# Antibody substitutions against a FeoC-like regulator

The starting design is an antibody Fv that sits across the helices and loops of a FeoC-like transcriptional regulator from Kushneria. All structures and binding outcomes here are computed, not measured.

Target sequence: MQSLDSLELAILTRLLNTGRHQRVYVKAIEFGVPDVEFTRAIRYLYKRGLIDAIWQEKATCRPLCRLFRRPCFDCCCGRITEHGLNVVMAG

Starting design: VH: QVQLQESGPGLVKPSQTLSLTCSFSGFSSSTSNMDVGWIRQPSGKGLEWLAHIIAGIVIRYNPSLKSRLTISKDTSKNQVSLKITSVTAADTAVYFCARINNNRMALYSWGQGTLVTVSS VL: DIQMTQSTSSLSASVGDRVTITCRASQSIRNRLNWYQQKPGKAVKLLIYWASTLQSGVPSRFSGSGSGTDYTLTISSLQQEDFATYFCQQNYNIPWTFGQGTKLEIK

The predicted pose of the binder on its target:
């Protein structure tokens, strides 16, 4: 069983507390992390099917992420999936 | 301000179950998640994370102690409890509870600690 | 498990000194690093989270830096109340683990 790192767990926990009917707006600054780390975590959770999320490139996001040759974002609209709930609860 | 206070038995005999309680004062019903971690410190030694409960329902244990640990909450009493079974002298320590900030995963508000001695 | 090493167990300094305390992780922890202050008879206090972000209410003379495996806590001008034991802690992976501590003593 692959465990979640602390940022991944924080994001899922944030989405868990807001209900699961609609995506909610979530910002990197809420977690006190750089945009690169927020982007990595959101993409990872999305790829694993643990969240359902959309994000948009913004001018303030792009310059930081270009150093890593990947699009970057500082916010998304997301929700936890049923699979995400099962993973966070399994420990 | 919400404040934490640990309580425990002071002295426990080997092989018994150690029960600890973390009590919140100044707590309102709107903060009913009671996001808490348990940490211990043997005399003159470092800190060891034991367990936490976050979002009211997400529990994690230190894998080295998992078979002996149980964390639970009682919302009506504003308490989070930790039990450690089959104690030995190695469990002698000061036990702390601390609030966790879910967005930071950081122990931002600690109790003063309670000493537990395991001795025959 | 990720081991956190504070190579200096005790450090002597005077009021007004700049002090640096180091912490090394046994693997990269991607800035998931907190700093705590412990004084005898007092509750432990969170100083820094995410390697460099100052907790609310903590004086600006405290700062954190580092990346990967190597992290530092700096006190830019030491005050009388800063004599304490300082712990680093990783929250990258379970179990969360602490360094052994660095005791900062008055010279």
């Amino acid at each position: 069983m692959q465990s979640l790192d602390s940022l991944e767990l924080a994001i899922l926990t944030r989405l868990l507390n807001t209900g699961r009917h609609q995506r909610v707006y979530v910002k990197a600054i809420e977690f006190g992390v750089p945009d690169v780390e927020f982007t990595r975590a959101i993409r990872y959770l999305y790829k694993r099917g643990l969240i359902d999320a959309i994000w948009q490139e913004k001018a303030t996001c792009r310059p930081l992420c270009r150093l890593f040759r990947r699009p970057c974002f500082d916010c998304c609209c997301g929700r936890i999936t049923e699979h995400g709930l099962n993973v966070v609860m399994a420990g | 301000q919400v404040q934490l206070q640990e309580s425990g038995p002071g002295l426990v005999k080997p092989s018994q179950t150690l029960s600890l309680t973390c009590s919140f004062s100044g707590f309102s019903s709107s903060t009913s998640n009671m996001d808490v971690g348990w940490i211990r410190q043997p005399s003159g030694k470092g800190l060891e994370w034991l367990a936490h409960i976050i979002a009211g329902i997400v529990i994690r244990y230190n894998p080295s102690l998992k078979s002996r640990l149980t964390i639970s909450k009682d919302t009506s009493k504003n308490q989070v409890s930790l039990k450690i079974t089959s104690v030995t002298a190695a469990d002698t320590a000061v036990y702390f509870c601390a609030r966790i900030n879910n967005n930071r995963m950081a122990l931002y508000s600690w109790g003063q600690g309670t000493l537990v001695t395991v001795s025959s | 498990d990720i081991q956190m090493t504070q190579s200096t167990s005790s450090l002597s300094a005077s009021v007004g000194d700049r002090v640096t305390i180091t912490c090394r992780a046994s693997q990269s922890i991607r800035n998931r690093l907190n700093w705590y202050q412990q004084k005898p008879g007092k509750a432990v206090k969170l100083l820094i989270y995410w390697a460099s972000t100052l907790q609310s209410g903590v004086p600006s003379r405290f700062s954190g830096s580092g990346s990967g495996t190597d992290y530092t806590l700096t006190i830019s001008s030491l005050q009388q109340e800063d004599f304490a034991t300082y712990f680093c802690q990783q929250n990258y992976n379970i179990p969360w683990t602490f360094g052994q501590g660095t005791k900062l003593e008055i010279k």

Numbering runs sequentially along each chain, without an antibody scheme. The heavy-chain CDR-H2 loop covers a hydrophobic patch formed by target L9, L16, V88 and M89, while CDR-H3 reaches target A10, T13 and F31. The light chain lies against target S6 and L7 and pairs arginines with the acidic target residues D5 and E37.

## Heavy-chain R60H and N103P

Is R60H with N103P a gain-of-affinity pair?

Result: No, predicted affinity is about the same. Like arginine, histidine hydrogen-bonds to the target V88 backbone, and it also meets target L9. Proline keeps target F31 but loses E30. The starting design remains the running best.

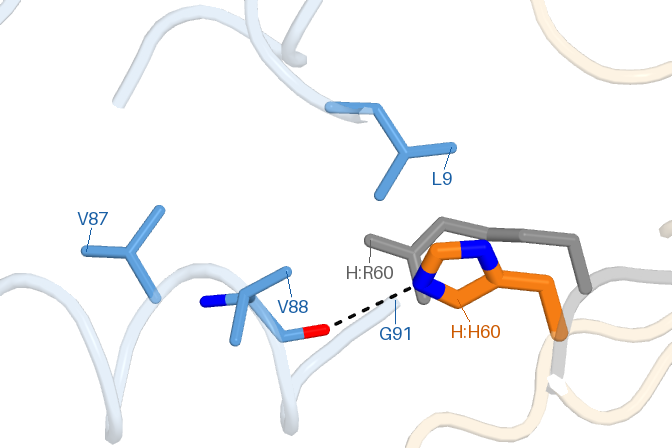
Heavy-chain R60H near target L9, V87, V88 and G91, with the old side chain gray, the new one orange and target residues blue. Only one of the repeated predictions is pictured each time, with dashes for its possible hydrogen bonds; a bond that most other predictions lack is treated as absent in the text.

## Light-chain T53Y and N93H

Should the T53Y and N93H mutant bind worse than the running best?

Result: No, it is predicted to bind about as well. Both positions only graze the target before and after, near G32 and S3 respectively, which may explain the indifference. Neither substitution is kept.

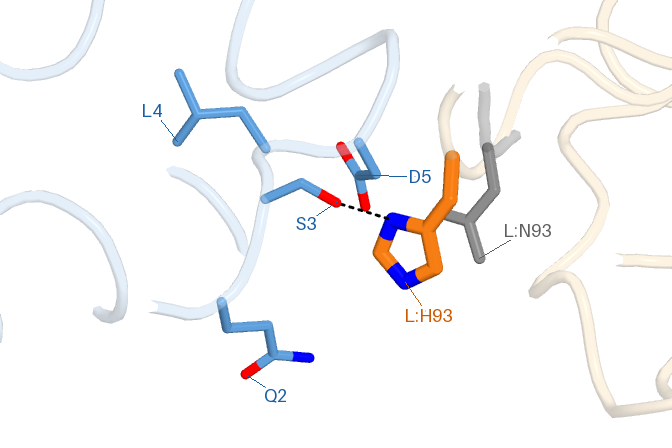
Light-chain N93H beside target Q2, S3, L4 and D5.

## Light-chain Y92H and N93R

What is the binding outcome of Y92H with N93R?

Result: Improved binding is predicted, and this mutant becomes the running best. Histidine rests on target D5 as tyrosine did, and neighboring light-chain N91 gains a backbone-to-backbone hydrogen bond with target S6. Arginine makes only glancing contact, though its charge may suit target D5. Neither substitution can take the credit alone.

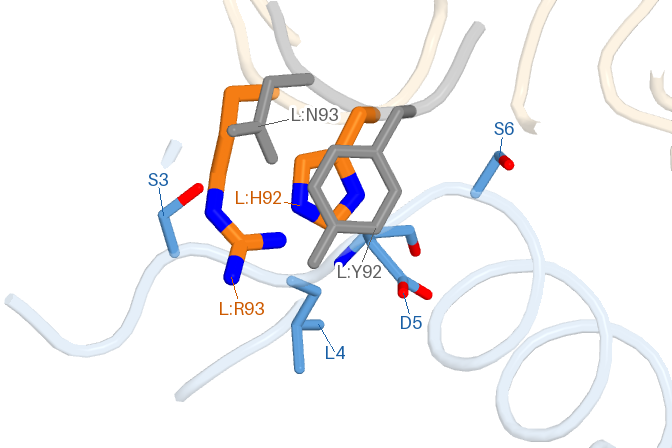
Light-chain Y92H and N93R beside target S3, L4, D5 and S6.

## Light-chain N91Y

How would you describe the impact of N91Y on binding?

Result: Negative, by prediction. Tyrosine still lies against target S6 but loses asparagine's side-chain hydrogen bond to it. Heavy-chain M105 and light-chain W50 also lose touch with that serine, suggesting that the ring crowds a snug site.

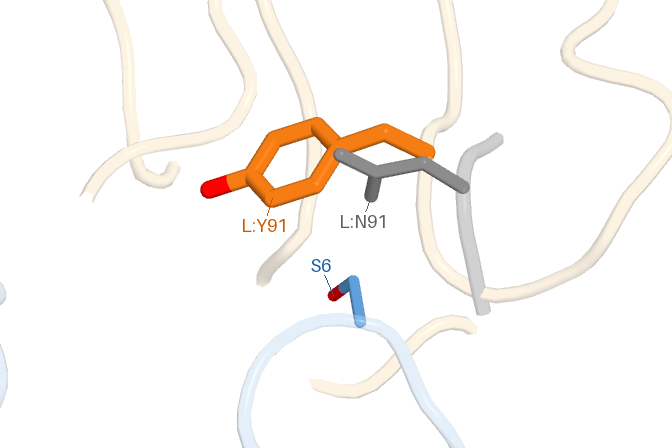
Light-chain N91Y next to target S6.

## Heavy-chain I57L and R60Y

Is I57L with R60Y bad news for binding?

Result: Yes, modelled binding suffers. Leucine keeps target M89 but lets go of L16, while tyrosine preserves the hydrogen bond to the target V88 backbone. Poorer coverage of the hydrophobic patch may be responsible, although the substitutions are not tested separately.

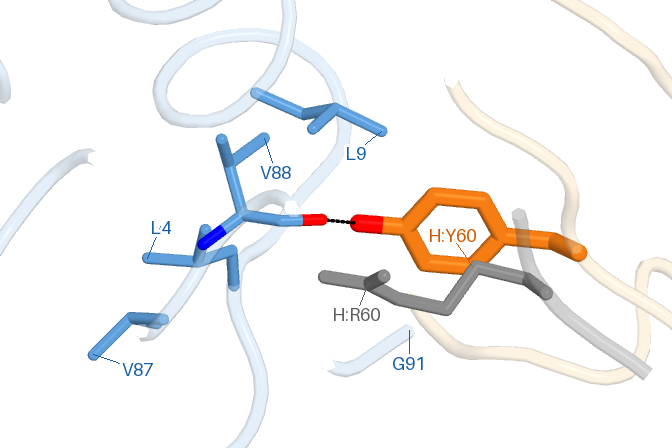
Heavy-chain R60Y among target L4, L9, V87, V88 and G91.

## Light-chain R30Y

Is R30Y a gain-of-affinity substitution?

Result: No, it reduces predicted affinity. Arginine forms a salt bridge with target E37, whereas tyrosine finds no lasting contact. That bridge appears to outweigh any repulsion from the positively charged target R40 nearby.

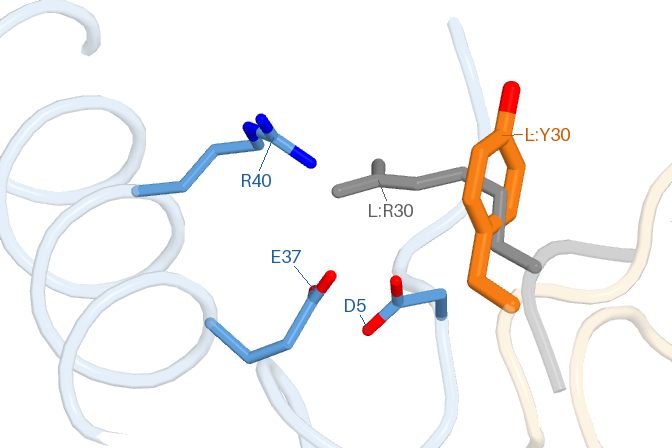
Light-chain R30Y with target D5, E37 and R40.

## Heavy-chain V58W and R60V

Should the V58W and R60V mutant bind worse than the running best?

Result: Yes, weaker binding is expected. Tryptophan keeps target V88 and spreads onto L4, L9 and L12, but the short valine at heavy-chain position 60 loses both target G91 and the hydrogen bond to V88. The added packing may fail to repay that loss, or the bulky ring may itself fit poorly.

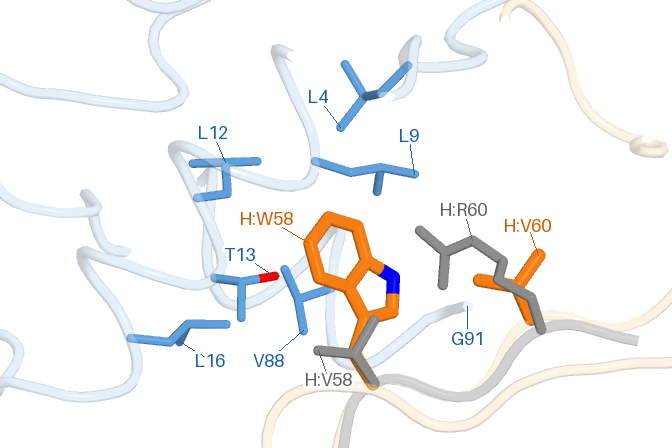
Heavy-chain V58W and R60V with target L4, L9, L12, T13, L16, V88 and G91.

## Heavy-chain I59V

What is the binding outcome of I59V?

Result: Essentially unchanged binding is predicted. Both side chains merely brush target G91, so trimming a methyl group probably removes little of use. The running best keeps isoleucine.

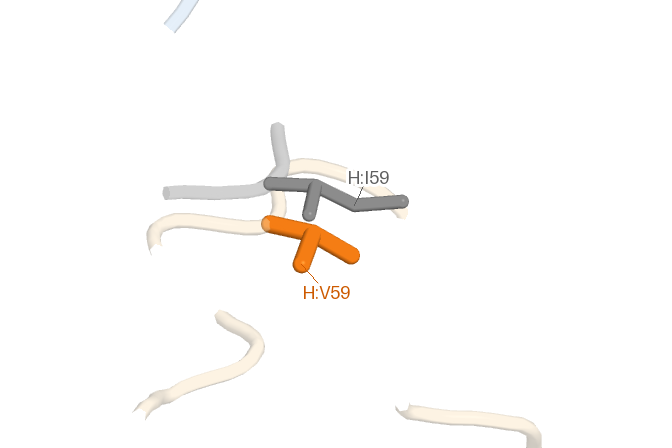
Heavy-chain I59V, with no target residue close enough to draw.

## Light-chain R30N and H92L

What impact do R30N and H92L have on binding?

Result: The computed impact is negative. Leucine still sits on target D5, but the shorter, neutral asparagine cannot keep the salt bridge to target E37. This echoes light-chain R30Y, though leucine may share the blame.

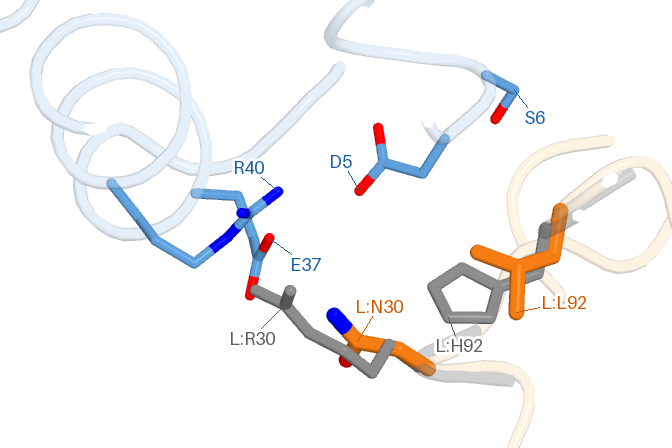
Light-chain H92L and R30N with target D5, S6, E37 and R40.

## Heavy-chain N102D

Is N102D bad news for binding?

Result: Yes, predicted binding falls. Asparagine nestles against target T13, while aspartate loses that contact and only skims target A10. The two are similar in size, so the new negative charge is a plausible cause.

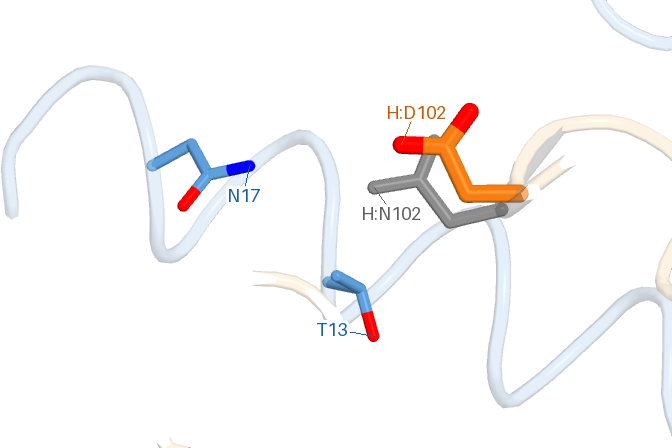
Heavy-chain N102D near target T13 and N17.

## Light-chain R30L and R93L

Do R30L and R93L together raise affinity?

Result: No, they lower predicted affinity. Light-chain L30 cannot form the salt bridge to target E37, although light-chain L93 settles against target D5. Replacing positive charges with hydrocarbon probably suits this acidic stretch poorly.

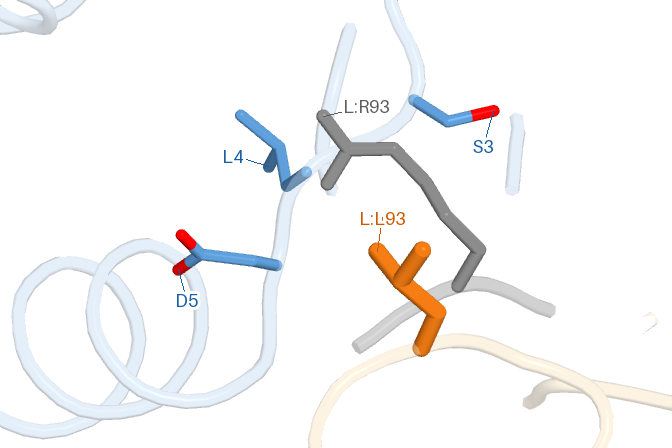
Light-chain R93L beside target S3, L4 and D5.

## Light-chain R30N and W50T

Should the R30N and W50T mutant bind worse than the running best?

Result: Yes, it is predicted to bind worse. Asparagine offers target E37 a hydrogen bond in place of a salt bridge. The small threonine gives up tryptophan's packing against target S6, L7 and V33, along with its hydrogen bond to the F31 backbone. Either loss could matter.

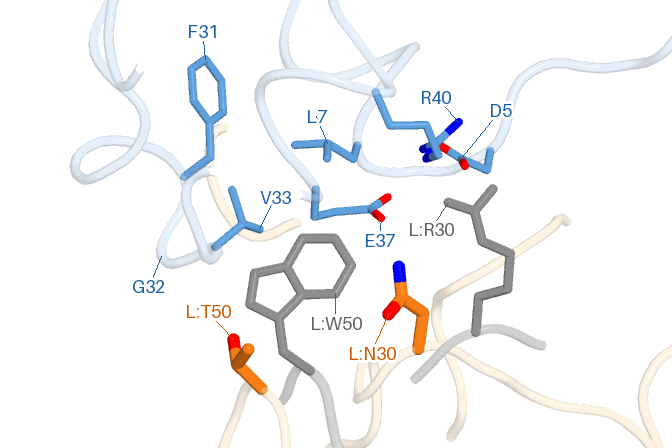
Light-chain W50T and R30N with target D5, L7, F31, G32, V33, E37 and R40.

## Heavy-chain I59K and N103P

How does binding fare with I59K and N103P?

Result: Impaired binding is predicted. Lysine loses a faint contact with target G91, and proline stays on target F31. Those local changes explain little, but heavy-chain N102 loses target T13 and heavy-chain M105 loses target S6 and L9, suggesting a shift in CDR-H3.

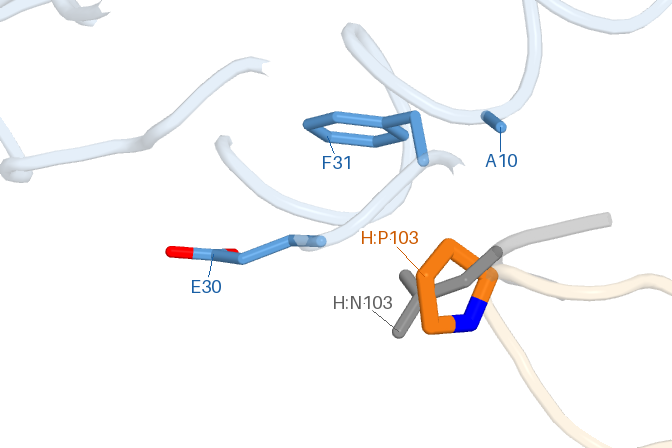
Heavy-chain N103P near target A10, E30 and F31.

## Light-chain R32Y

How would you describe the impact of R32Y on binding?

Result: Positive, by prediction, so R32Y joins the running best. Arginine's salt bridges to target D5 and E37 give way to a ring that lies against target L7 and E37 and hydrogen-bonds to the latter. This partly hydrophobic spot seems to favor packing plus a hydroxyl over charge.

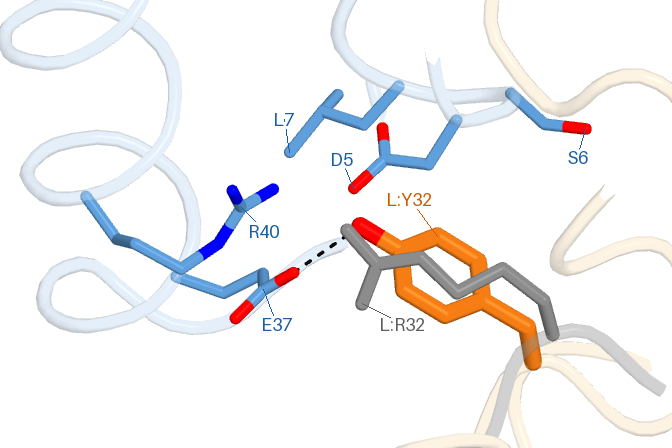
Light-chain R32Y among target D5, S6, L7, E37 and R40.

## Heavy-chain R60H and light-chain H92Y

Is R60H with H92Y bad news for binding?

Result: No, good news: predicted binding rises, and both are carried forward. The new histidine retains target L9, G91 and the hydrogen bond to V88, while the restored tyrosine stays on target D5. These contacts do not explain the gain. It may come from nearby, where heavy-chain I54 and A55 now meet target T13 and heavy-chain V58 reaches target M89.

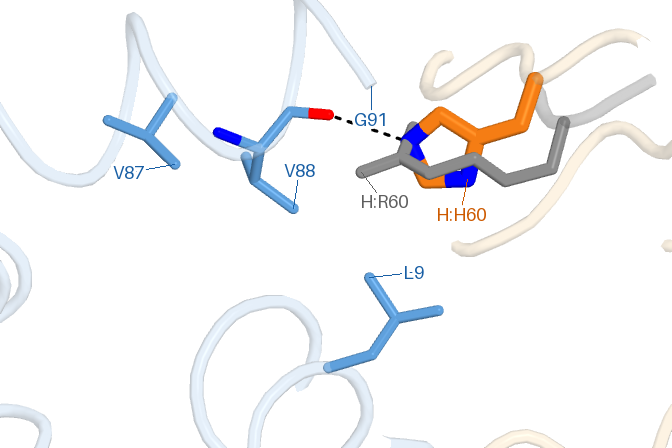
Heavy-chain R60H with target L9, V87, V88 and G91.

## Heavy-chain N103S and R104Y

Is N103S with R104Y a gain-of-affinity pair?

Result: No, computed affinity is about level. Serine keeps the hydrogen bond to the target E30 backbone and adds one to target R14. Tyrosine loses arginine's bond to E30 and most of its contact with target F31. The effects may cancel, and neither substitution is kept.

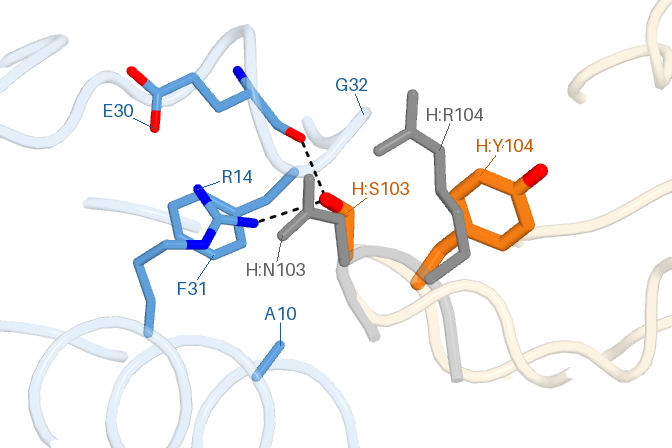
Heavy-chain N103S and R104Y with target A10, R14, E30, F31 and G32.

## The final design

The overall best is the mutant made by heavy-chain R60H and light-chain H92Y. It differs from the start by heavy-chain R60H and light-chain R32Y and N93R. It is predicted to bind far better than the start, with a confidently modelled interface.

Final sequence: VH: QVQLQESGPGLVKPSQTLSLTCSFSGFSSSTSNMDVGWIRQPSGKGLEWLAHIIAGIVIHYNPSLKSRLTISKDTSKNQVSLKITSVTAADTAVYFCARINNNRMALYSWGQGTLVTVSS VL: DIQMTQSTSSLSASVGDRVTITCRASQSIRNYLNWYQQKPGKAVKLLIYWASTLQSGVPSRFSGSGSGTDYTLTISSLQQEDFATYFCQQNYRIPWTFGQGTKLEIK

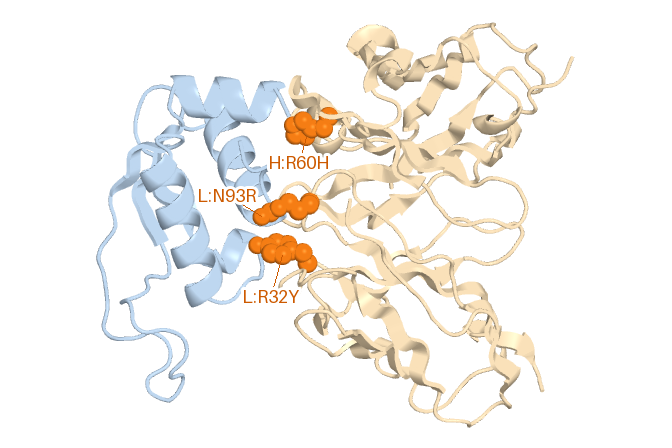
The final complex, with the target pale blue, the binder pale orange and side chains that differ from the start as orange spheres.

## What this target wants

Around target D5, S6 and E37, the predictions favor arginine at light-chain position 30 for its salt bridge, tyrosine at 32 for packing and hydrogen bonding, and a compact, polar asparagine at 91. Light-chain W50, Y92 and R93 complete that face, though they are varied only in pairs.

Over the hydrophobic patch, they favor branched side chains at heavy-chain I57 and V58, and a residue at heavy-chain position 60, such as histidine, that can hydrogen-bond to the target V88 backbone. Heavy-chain M105 covers target S6, L9 and A10 but is never varied.

The predictions argue against removing the charge at light-chain position 30, putting a bulky ring at light-chain 91 or placing an acid at heavy-chain 102. More tentatively, they also disfavor small side chains at light-chain 50 and heavy-chain 60.